# Replacements on a nanobody against an archaeal winged helix-turn-helix domain

The target was the ArnR1-like winged helix-turn-helix domain-containing protein from the TACK group.

Target sequence: MNEESKIRRLLIALAGASGPVTVDYILLHSKLDNPQEFLEILEKRGLVKKIICSEWSPCMNPRYQLTSVEKVYEILAGNLSIKDLEKQSQV

Starting nanobody, numbered straight along the chain: QVQLVESGGGLVRTGGSLRLSCAASGSGLLVLGMKWYRQAPGLQREWIATIYNGARPKYASSVEGRFTGSRENEETVYLYLNNLEPEDTAVYYCEVLNVLANRFYWGQGTQVTVSS

Predicted complex (target, then binder):
Amino acid sequence: MNEESKIRRLLIALAGASGPVTVDYILLHSKLDNPQEFLEILEKRGLVKKIICSEWSPCMNPRYQLTSVEKVYEILAGNLSIKDLEKQSQV
Amino acid sequence: QVQLVESGGGLVRTGGSLRLSCAASGSGLLVLGMKWYRQAPGLQREWIATIYNGARPKYASSVEGRFTGSRENEETVYLYLNNLEPEDTAVYYCEVLNVLANRFYWGQGTQVTVSS
Repeated sequence: MNEESKIRRLLIALAGASGPVTVDYILLHSKLDNPQEFLEILEKRGLVKKIICSEWSPCMNPRYQLTSVEKVYEILAGNLSIKDLEKQSQV
Repeated sequence: QVQLVESGGGLVRTGGSLRLSCAASGSGLLVLGMKWYRQAPGLQREWIATIYNGARPKYASSVEGRFTGSRENEETVYLYLNNLEPEDTAVYYCEVLNVLANRFYWGQGTQVTVSS
């Protein structure tokens, strides 16, 4: 399975979820062996946000959620390319 | 199999209003949004609106302010056509992408006719 197909599977798994999900959910629904690499790519491109556990909202694992249904739809429809999205860097 | 049905078209006078609906159904269906197009006789198909699941709709400039899209649910959308003019006469189609199947679907369309 090529990289584009793996990213597509990951986006579809997130789009099918009713809220933020763990990596285990993503493994199960995308059938990817190691989605973390692609989650990092999508986060840098502004398509996925990582919700980090905190002392006020403790959890066992970070959760992930799509940031823009509009961009994801246009990517899956073939009207927008992930490589054309600006990388987002935070210090 | 995915089925797509447009409805709500008809004959109205200038200044009138209509509500179009588009319903998608089928097994294995995951939809993130639906698009509306129209085609007048002798003209190319024109995109008029996109109704996203969970984002603001987008409209072509030719209909912005007069047409309003809304969602009933993930698989059913409406397009409210207000202040209709004879130039709005066309067959109106909706398009859906089933992201699980990676496939676009169109319905048969619904005719809107605006008389003077």

Nothing described here was ever made or tested in a laboratory; the structures and the effects on binding are all computed predictions.

## L32G+N53I

The first mutant joined L32G in CDR1 to N53I in CDR2, with the starting design as its parent. The pair was predicted to be damaging, so the parent stayed. In the parent's model, L32 lay against the target's A15, V72 and Y73, while N53 only brushed V69. The mutant's own placement was too uncertain to read. Glycine has no side chain to fill a greasy contact, which probably hurt, though the share owed to N53I is unknown.

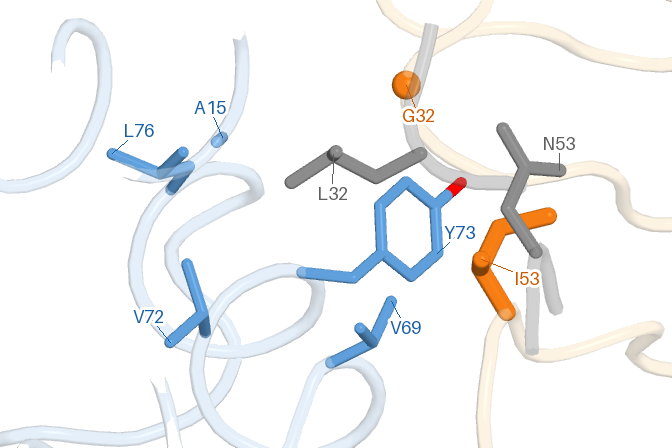
L32G and N53I, with the old side chains gray, the new ones orange and target residues including A15, V69, V72 and Y73 blue, the mutant laid onto the parent's pose. Dashes in these pictures mark polar contacts in a single prediction; the text follows the consensus of the predictions, so the two can differ.

## L30W+N53L

Next came L30W in CDR1 with N53L in CDR2. Predicted binding was weaker, and the parent was kept. L30 had made only light contact with the target's I12, A15 and G16, and N53 a light one with V69. The model gave no dependable position for either new side chain. Tryptophan is much bulkier than leucine, so crowding against those small residues is a possible reason.

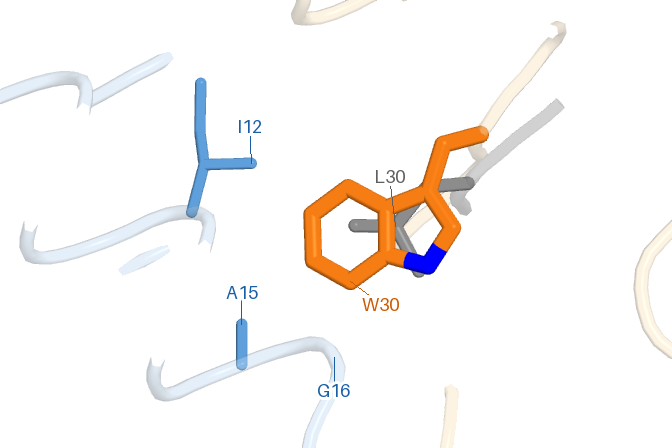
L30W beside the target's I12, A15 and G16.

## T50S+L100R+F104K

This mutant made three replacements: T50S in CDR2, and L100R and F104K in CDR3. Together they were predicted to be advantageous, and the mutant became the new parent. R100 touched I12 and G16 lightly, where L100 had grazed I12 alone. K104 kept only a loose hold on A77, against which F104 had rested firmly, and L97 lost its contact with L76. S50 made no lasting contact. Since contacts were lost overall, the gain may reflect charged side chains being more at ease than greasy ones at a partly watery edge. Which replacement mattered most can't be told.

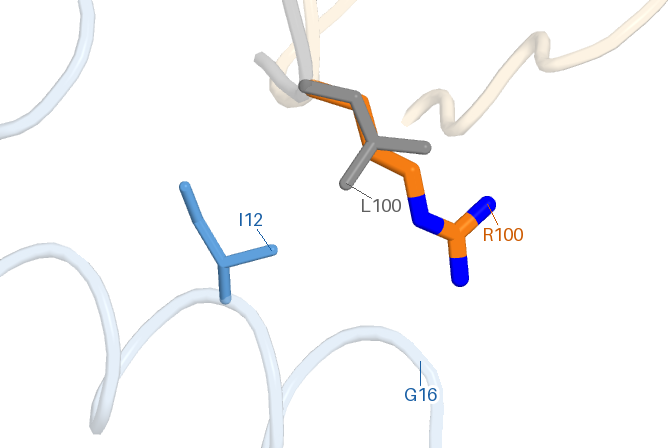
L100R beside the target's I12 and G16.

## K35R+Y52G

K35R in CDR1 was paired with Y52G in CDR2. The predicted loss was large, and the parent held its place. In the parent, K35 lay along the target's Y73 and formed a salt bridge with E74; Y52 covered E70 and Y73 and hydrogen-bonded to E74. The mutant's arrangement couldn't be trusted in detail. Arginine keeps the positive charge, but glycine gives up tyrosine's ring and hydroxyl, so Y52G is the easier half to blame, without proof.

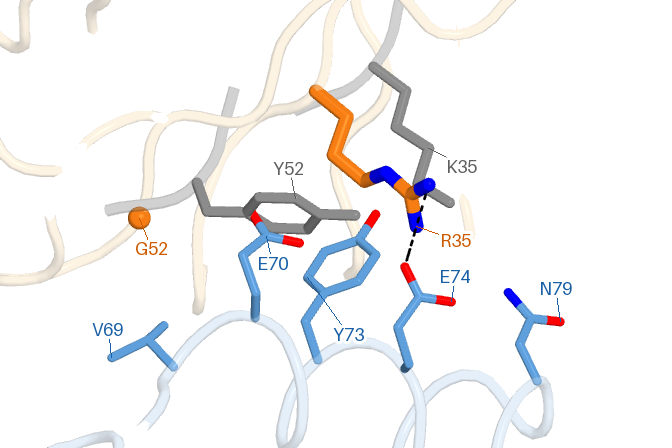
K35R and Y52G near the target's E70, Y73 and E74.

## N53P+R100Y

Here N53P in CDR2 met R100Y in CDR3. Predicted affinity was lower, and the parent went forward unchanged. Both old side chains were minor players: N53 skimmed V69, and R100 skimmed I12 and G16. No reliable new contacts emerged. Proline stiffens a backbone and tyrosine discards arginine's charge; either might have hurt, and the contacts don't say which.

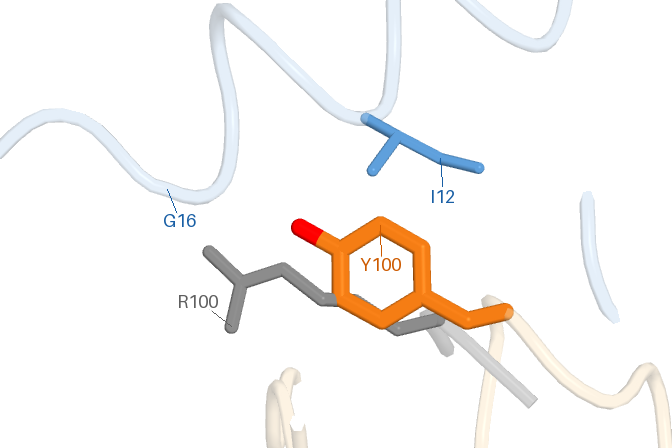
R100Y beside the target's I12 and G16.

## L32M+G33M

Two neighbors in CDR1 both became methionine. The mutant was expected to hurt binding, so the parent remained. This time the model showed where things went. M32 covered the same target residues as L32 had: A15, V69, V72 and Y73. M33 settled on Y73, which G33 had scarcely met. Meanwhile K35 lost both Y73 and its salt bridge with E74, and N102 lost its hydrogen bond to R8. A plausible reading is that the added bulk at 33 claimed space on Y73 at K35's expense.

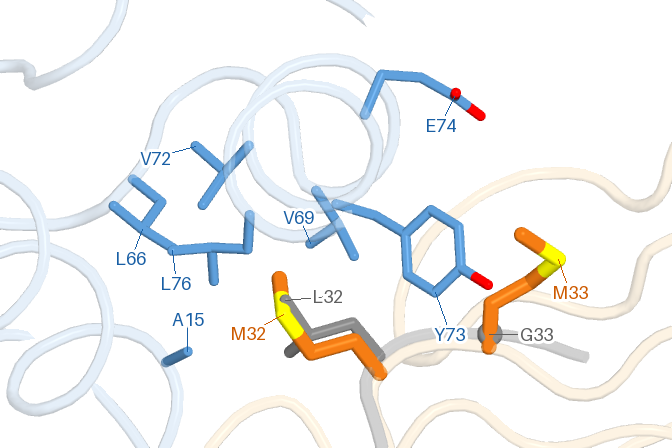
L32M and G33M among target residues including A15, V69, V72, Y73 and E74.

## N98D+N102G

Both replacements fell in CDR3. The pair was predicted to be advantageous, and it became the parent. That is surprising from the contacts, because N102 had hydrogen-bonded to the target's R8 and lain against it, and G102 did neither. D98, like N98 before it, had no lasting contact. L97 regained L76, while L32 let go of V72. An acidic side chain could help from a distance near a basic residue such as R8, but this is a guess, and the two effects were never separated.

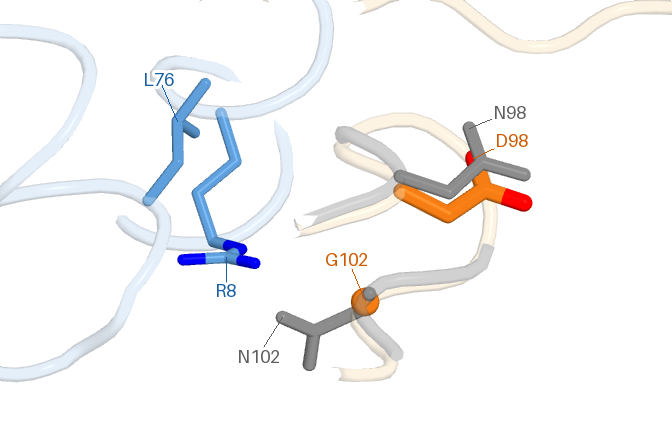
N98D and N102G near the target's R8 and L76.

## K35R+V99I

K35R returned, now with V99I in CDR3. The mutant was predicted to be far worse, and the parent stayed. Yet its contacts looked the same: R35 still lay on Y73 and bridged to E74, and I99 still rested on L76. Both replacements are conservative in charge or greasiness, and the contacts don't explain the size of the loss.

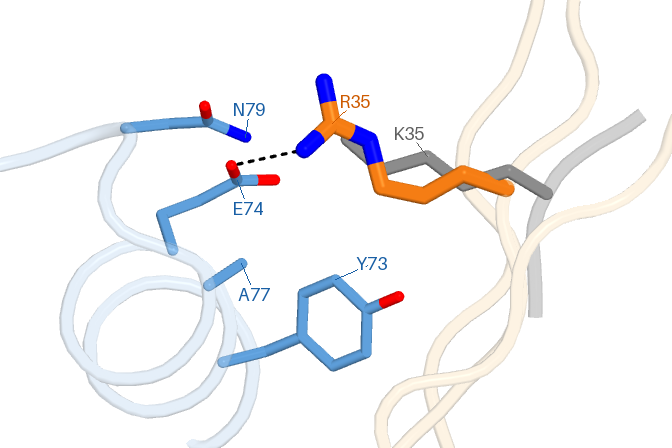
K35R near the target's Y73, E74, A77 and N79.

## L97I+R100L

Both replacements were in CDR3, and predicted binding was much weaker. The parent was retained. L97 had sat among the target's Y73, L76 and A77; R100 had only grazed I12 and G16. The mutant had no trustworthy placement. Isoleucine is as greasy as leucine but shaped differently, so fit rather than polarity may be the issue at 97, while R100L also removed a charge.

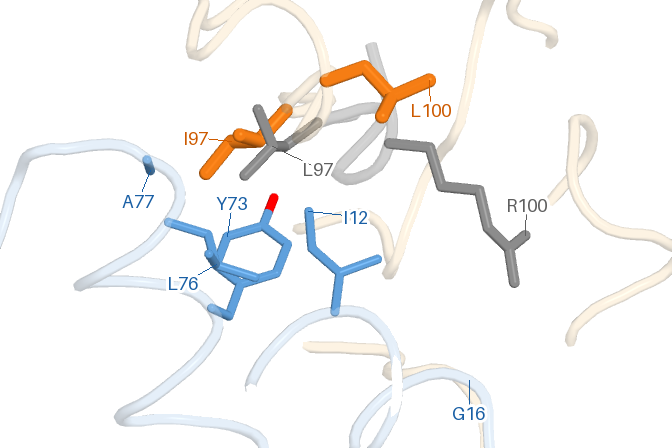
L97I and R100L among the target's I12, G16, Y73, L76 and A77.

## Y52R+N53L+L97N

This mutant combined Y52R and N53L in CDR2 with L97N in CDR3. It was predicted to be severely damaging, and the parent carried on. Y52 had covered E70 and Y73 and hydrogen-bonded to E74, L97 had filled the patch of Y73, L76 and A77, and N53 had hardly met V69. What replaced those contacts is unclear. Polar asparagine is a poor match for a greasy patch, which probably contributed.

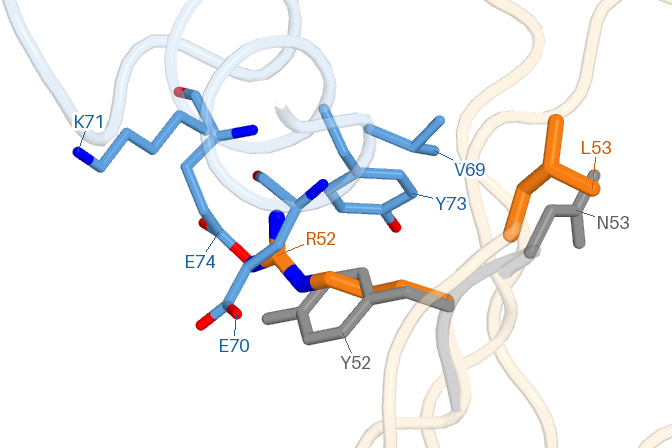
Y52R and N53L near target residues including V69, E70, Y73 and E74, the mutant laid onto the parent's pose.

## G33L+N53Y

G33L in CDR1 was joined by N53Y in CDR2. A large loss was predicted, and the parent was untouched. Neither old residue did much: G33 brushed Y73 and N53 brushed V69. Both newcomers are far larger, and the model could not place them dependably. Crowding is the likeliest reason, at one position or both.

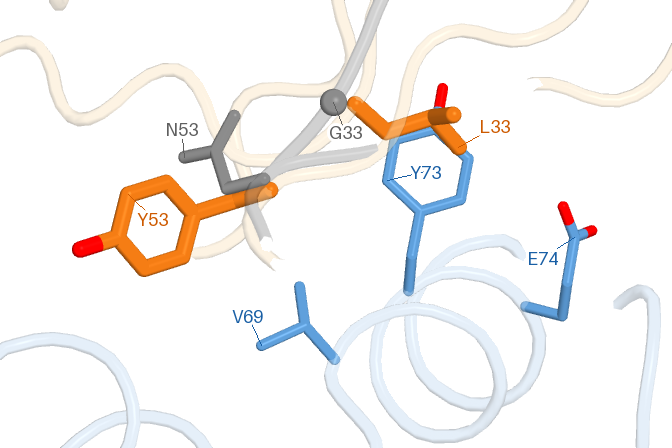
G33L and N53Y near the target's V69, Y73 and E74, the mutant laid onto the parent's pose.

## L97Y+G102N

In CDR3, L97Y was paired with G102N, which restored the starting residue at 102. Predicted affinity was higher, and this mutant became the parent. Y97 kept L97's contacts with Y73, L76 and A77, and its side chain added hydrogen bonds to R8 and to the backbone of L76. N102 again hydrogen-bonded to R8 and lay against it, and Y52 now also touched E74 closely. Tyrosine can offer both a greasy ring and a polar hydroxyl, which suits this mixed surface. The two replacements still share the credit.

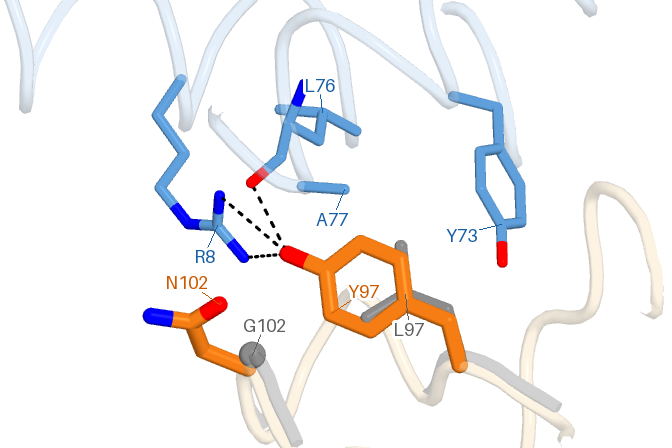
L97Y and G102N among the target's R8, Y73, L76 and A77.

## G33F+V99I

G33F in CDR1 came with V99I in CDR3. The mutant was predicted to be far worse, so the parent stood. F33 gained Y73 and A77, and I99 kept its backbone hydrogen bond to R8 and its contact with I12 but lost L76. Elsewhere N53, A55 and K104 picked up contacts, while L30 lost A15 and G16, and L32 lost A15. The large ring at 33 may have shifted CDR1 off A15, costing more than it gained.

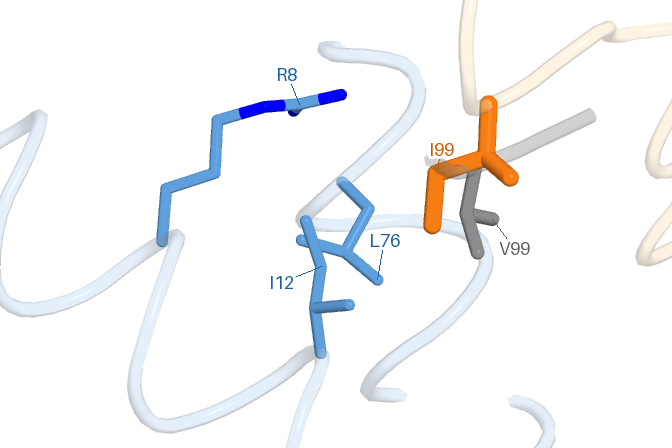
V99I beside the target's R8, I12 and L76.

## G33D+K104R

G33D in CDR1 was tried with K104R in CDR3. Predicted binding was much weaker, and the parent was kept. G33 had just met Y73, and K104 had just met A77; neither replacement could be placed reliably. K104R preserves the charge, whereas G33D adds a negative one on the side facing the acidic E74, so repulsion is a possible cause.

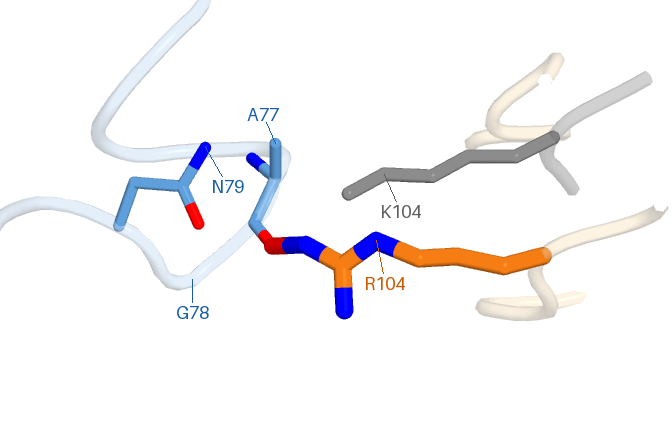
K104R near the target's A77, G78 and N79.

## L30I+N102D+K104I

L30I in CDR1 was combined with N102D and K104I in CDR3. The trio was expected to hurt badly, and the parent persisted. By now L30 lay firmly on A15 and G16, N102 was hydrogen-bonded to R8, and K104 lightly met A77. The mutant's contacts were not readable. An acid at 102 might have been thought to please the basic R8, so simple charge matching doesn't account for the result.

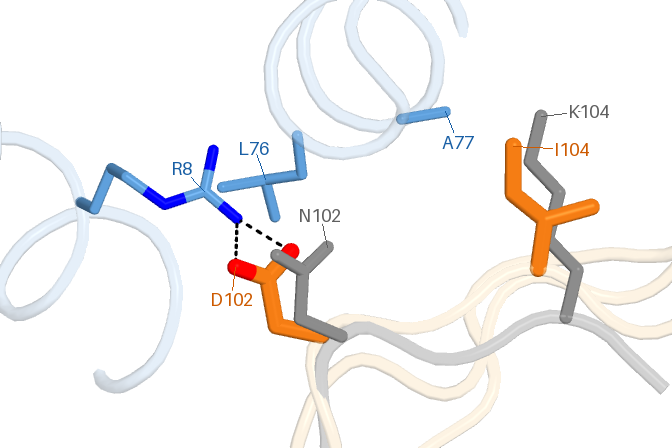
N102D and K104I near the target's R8, L76 and A77.

## L30F+G33A+R100D

L30F and G33A in CDR1 were joined by R100D in CDR3. The predicted loss was again large, and the parent didn't change. L30 had covered A15 and G16, G33 had skimmed Y73, and R100 had skimmed I12 and G16. No new placement could be relied on. R100D reverses a charge and L30F adds bulk, but nothing here separates them from the small change at 33.

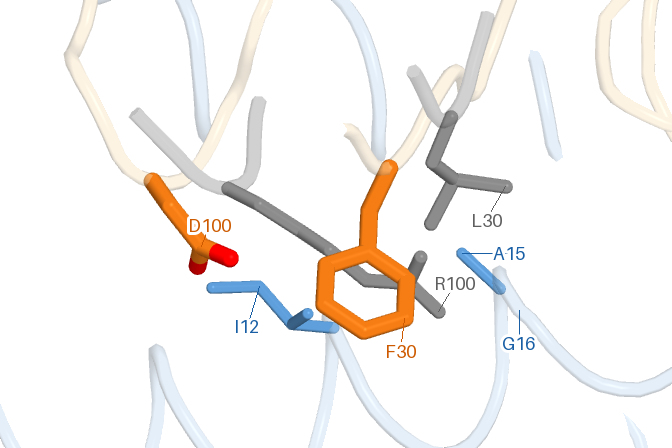
L30F and R100D beside the target's I12, A15 and G16.

## G33L+Y97T

G33L was tried again, now with Y97T in CDR3. The pair was predicted to be strongly damaging, and the parent remained. T97 held on to A77 alone, losing Y73, L76 and the hydrogen bonds to R8 and to the backbone of L76. L33 leaned on Y73, while K35 lost its contact there, L30 lost A15 and L32 lost V69. K104 gained a hydrogen bond to the backbone of A77. Threonine is too small to replace tyrosine's ring, a likely part of the loss.

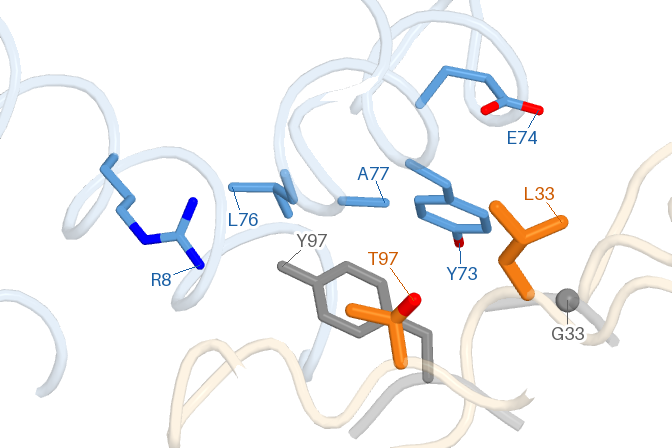
G33L and Y97T among the target's R8, Y73, E74, L76 and A77.

## Y52H+K58H

Two CDR2 residues became histidine. Predicted affinity was far lower, and the parent was retained. H52 still covered E70 and Y73 and hydrogen-bonded to E74, but no longer lay against E74. H58 hydrogen-bonded to E70 where K58 had formed a salt bridge, and A55 moved onto E70. Histidine is often uncharged near neutral pH, so a weaker attraction to E70 is a reasonable inference.

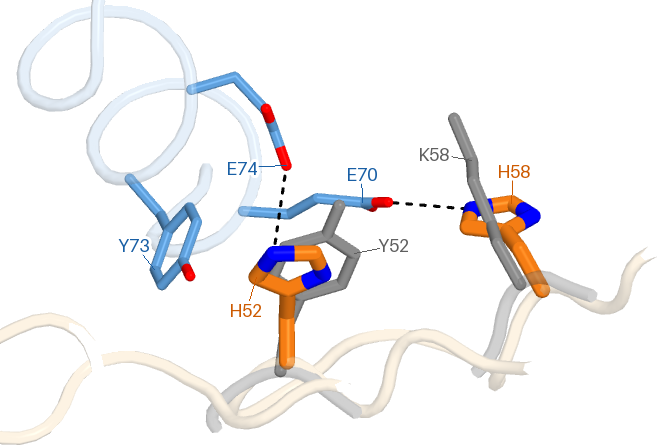
Y52H and K58H near the target's E70, Y73 and E74.

## L30G+V99L

L30G in CDR1 was paired with V99L in CDR3. The mutant was predicted to be much worse, and the parent stayed in place. G30 abandoned A15 and G16. L99 moved onto A15, giving up I12, L76 and its backbone hydrogen bond to R8. L32 lost A15, Y52 lost E74 and N102 no longer lay on R8. New backbone hydrogen bonds from E95 and Y97 to Y73, and K104's contact with A77, apparently didn't compensate. The missing greasy side chain at 30 probably mattered.

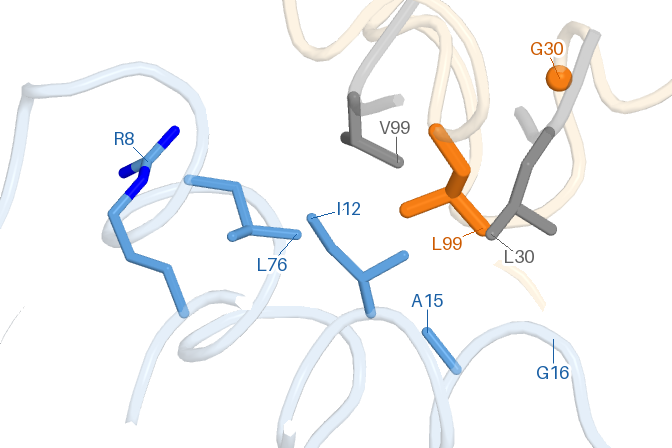
L30G and V99L among the target's R8, I12, A15, G16 and L76.

## The best design

The best design was therefore the L97Y+G102N mutant, which also carried T50S, N98D, L100R and F104K. It was predicted to bind far better than the starting nanobody, with moderate confidence in its interface.

Final sequence: QVQLVESGGGLVRTGGSLRLSCAASGSGLLVLGMKWYRQAPGLQREWIASIYNGARPKYASSVEGRFTGSRENEETVYLYLNNLEPEDTAVYYCEVYDVRANRKYWGQGTQVTVSS

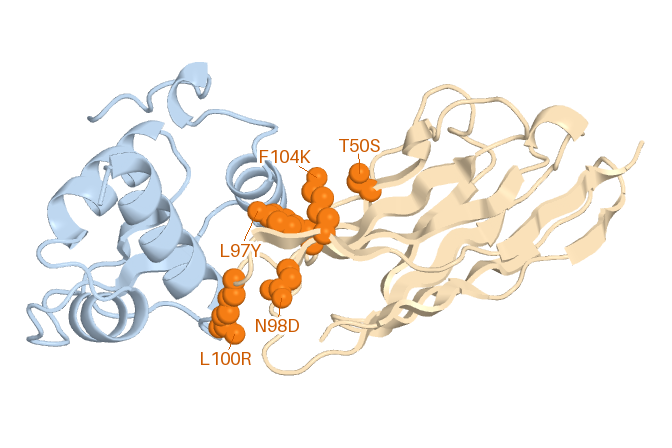
The whole final complex, with the target pale blue, the binder pale orange and the side chains that differ from the start shown as orange spheres.

## What this target wants from a binder

The predictions favored a binder that matches a greasy strip flanked by charge. In CDR1, leucines at 30 and 32 covered A15 and its neighbors, and every substitute tried was worse, always in company. Position 35 favored lysine, facing Y73 and E74; even arginine came out far worse in both its pairings. In CDR2, tyrosine at 52 served E70, Y73 and E74, and lysine at 58 answered E70's negative charge.

In CDR3, position 97 favored a tyrosine, able to meet Y73, L76 and A77 while hydrogen-bonding to R8. Valine at 99 was best left alone. Asparagine at 102 suited R8, though glycine there once accompanied a gain, so its value is less certain. Arginine at 100 and lysine at 104 arrived together in a better design, and later substitutes for either did worse.

The predictions advise against filling position 33, where glycine outlasted everything tried, and against replacing N53, despite its slight contact. Because every mutant combined replacements, these remain leanings for each position, not separate proofs.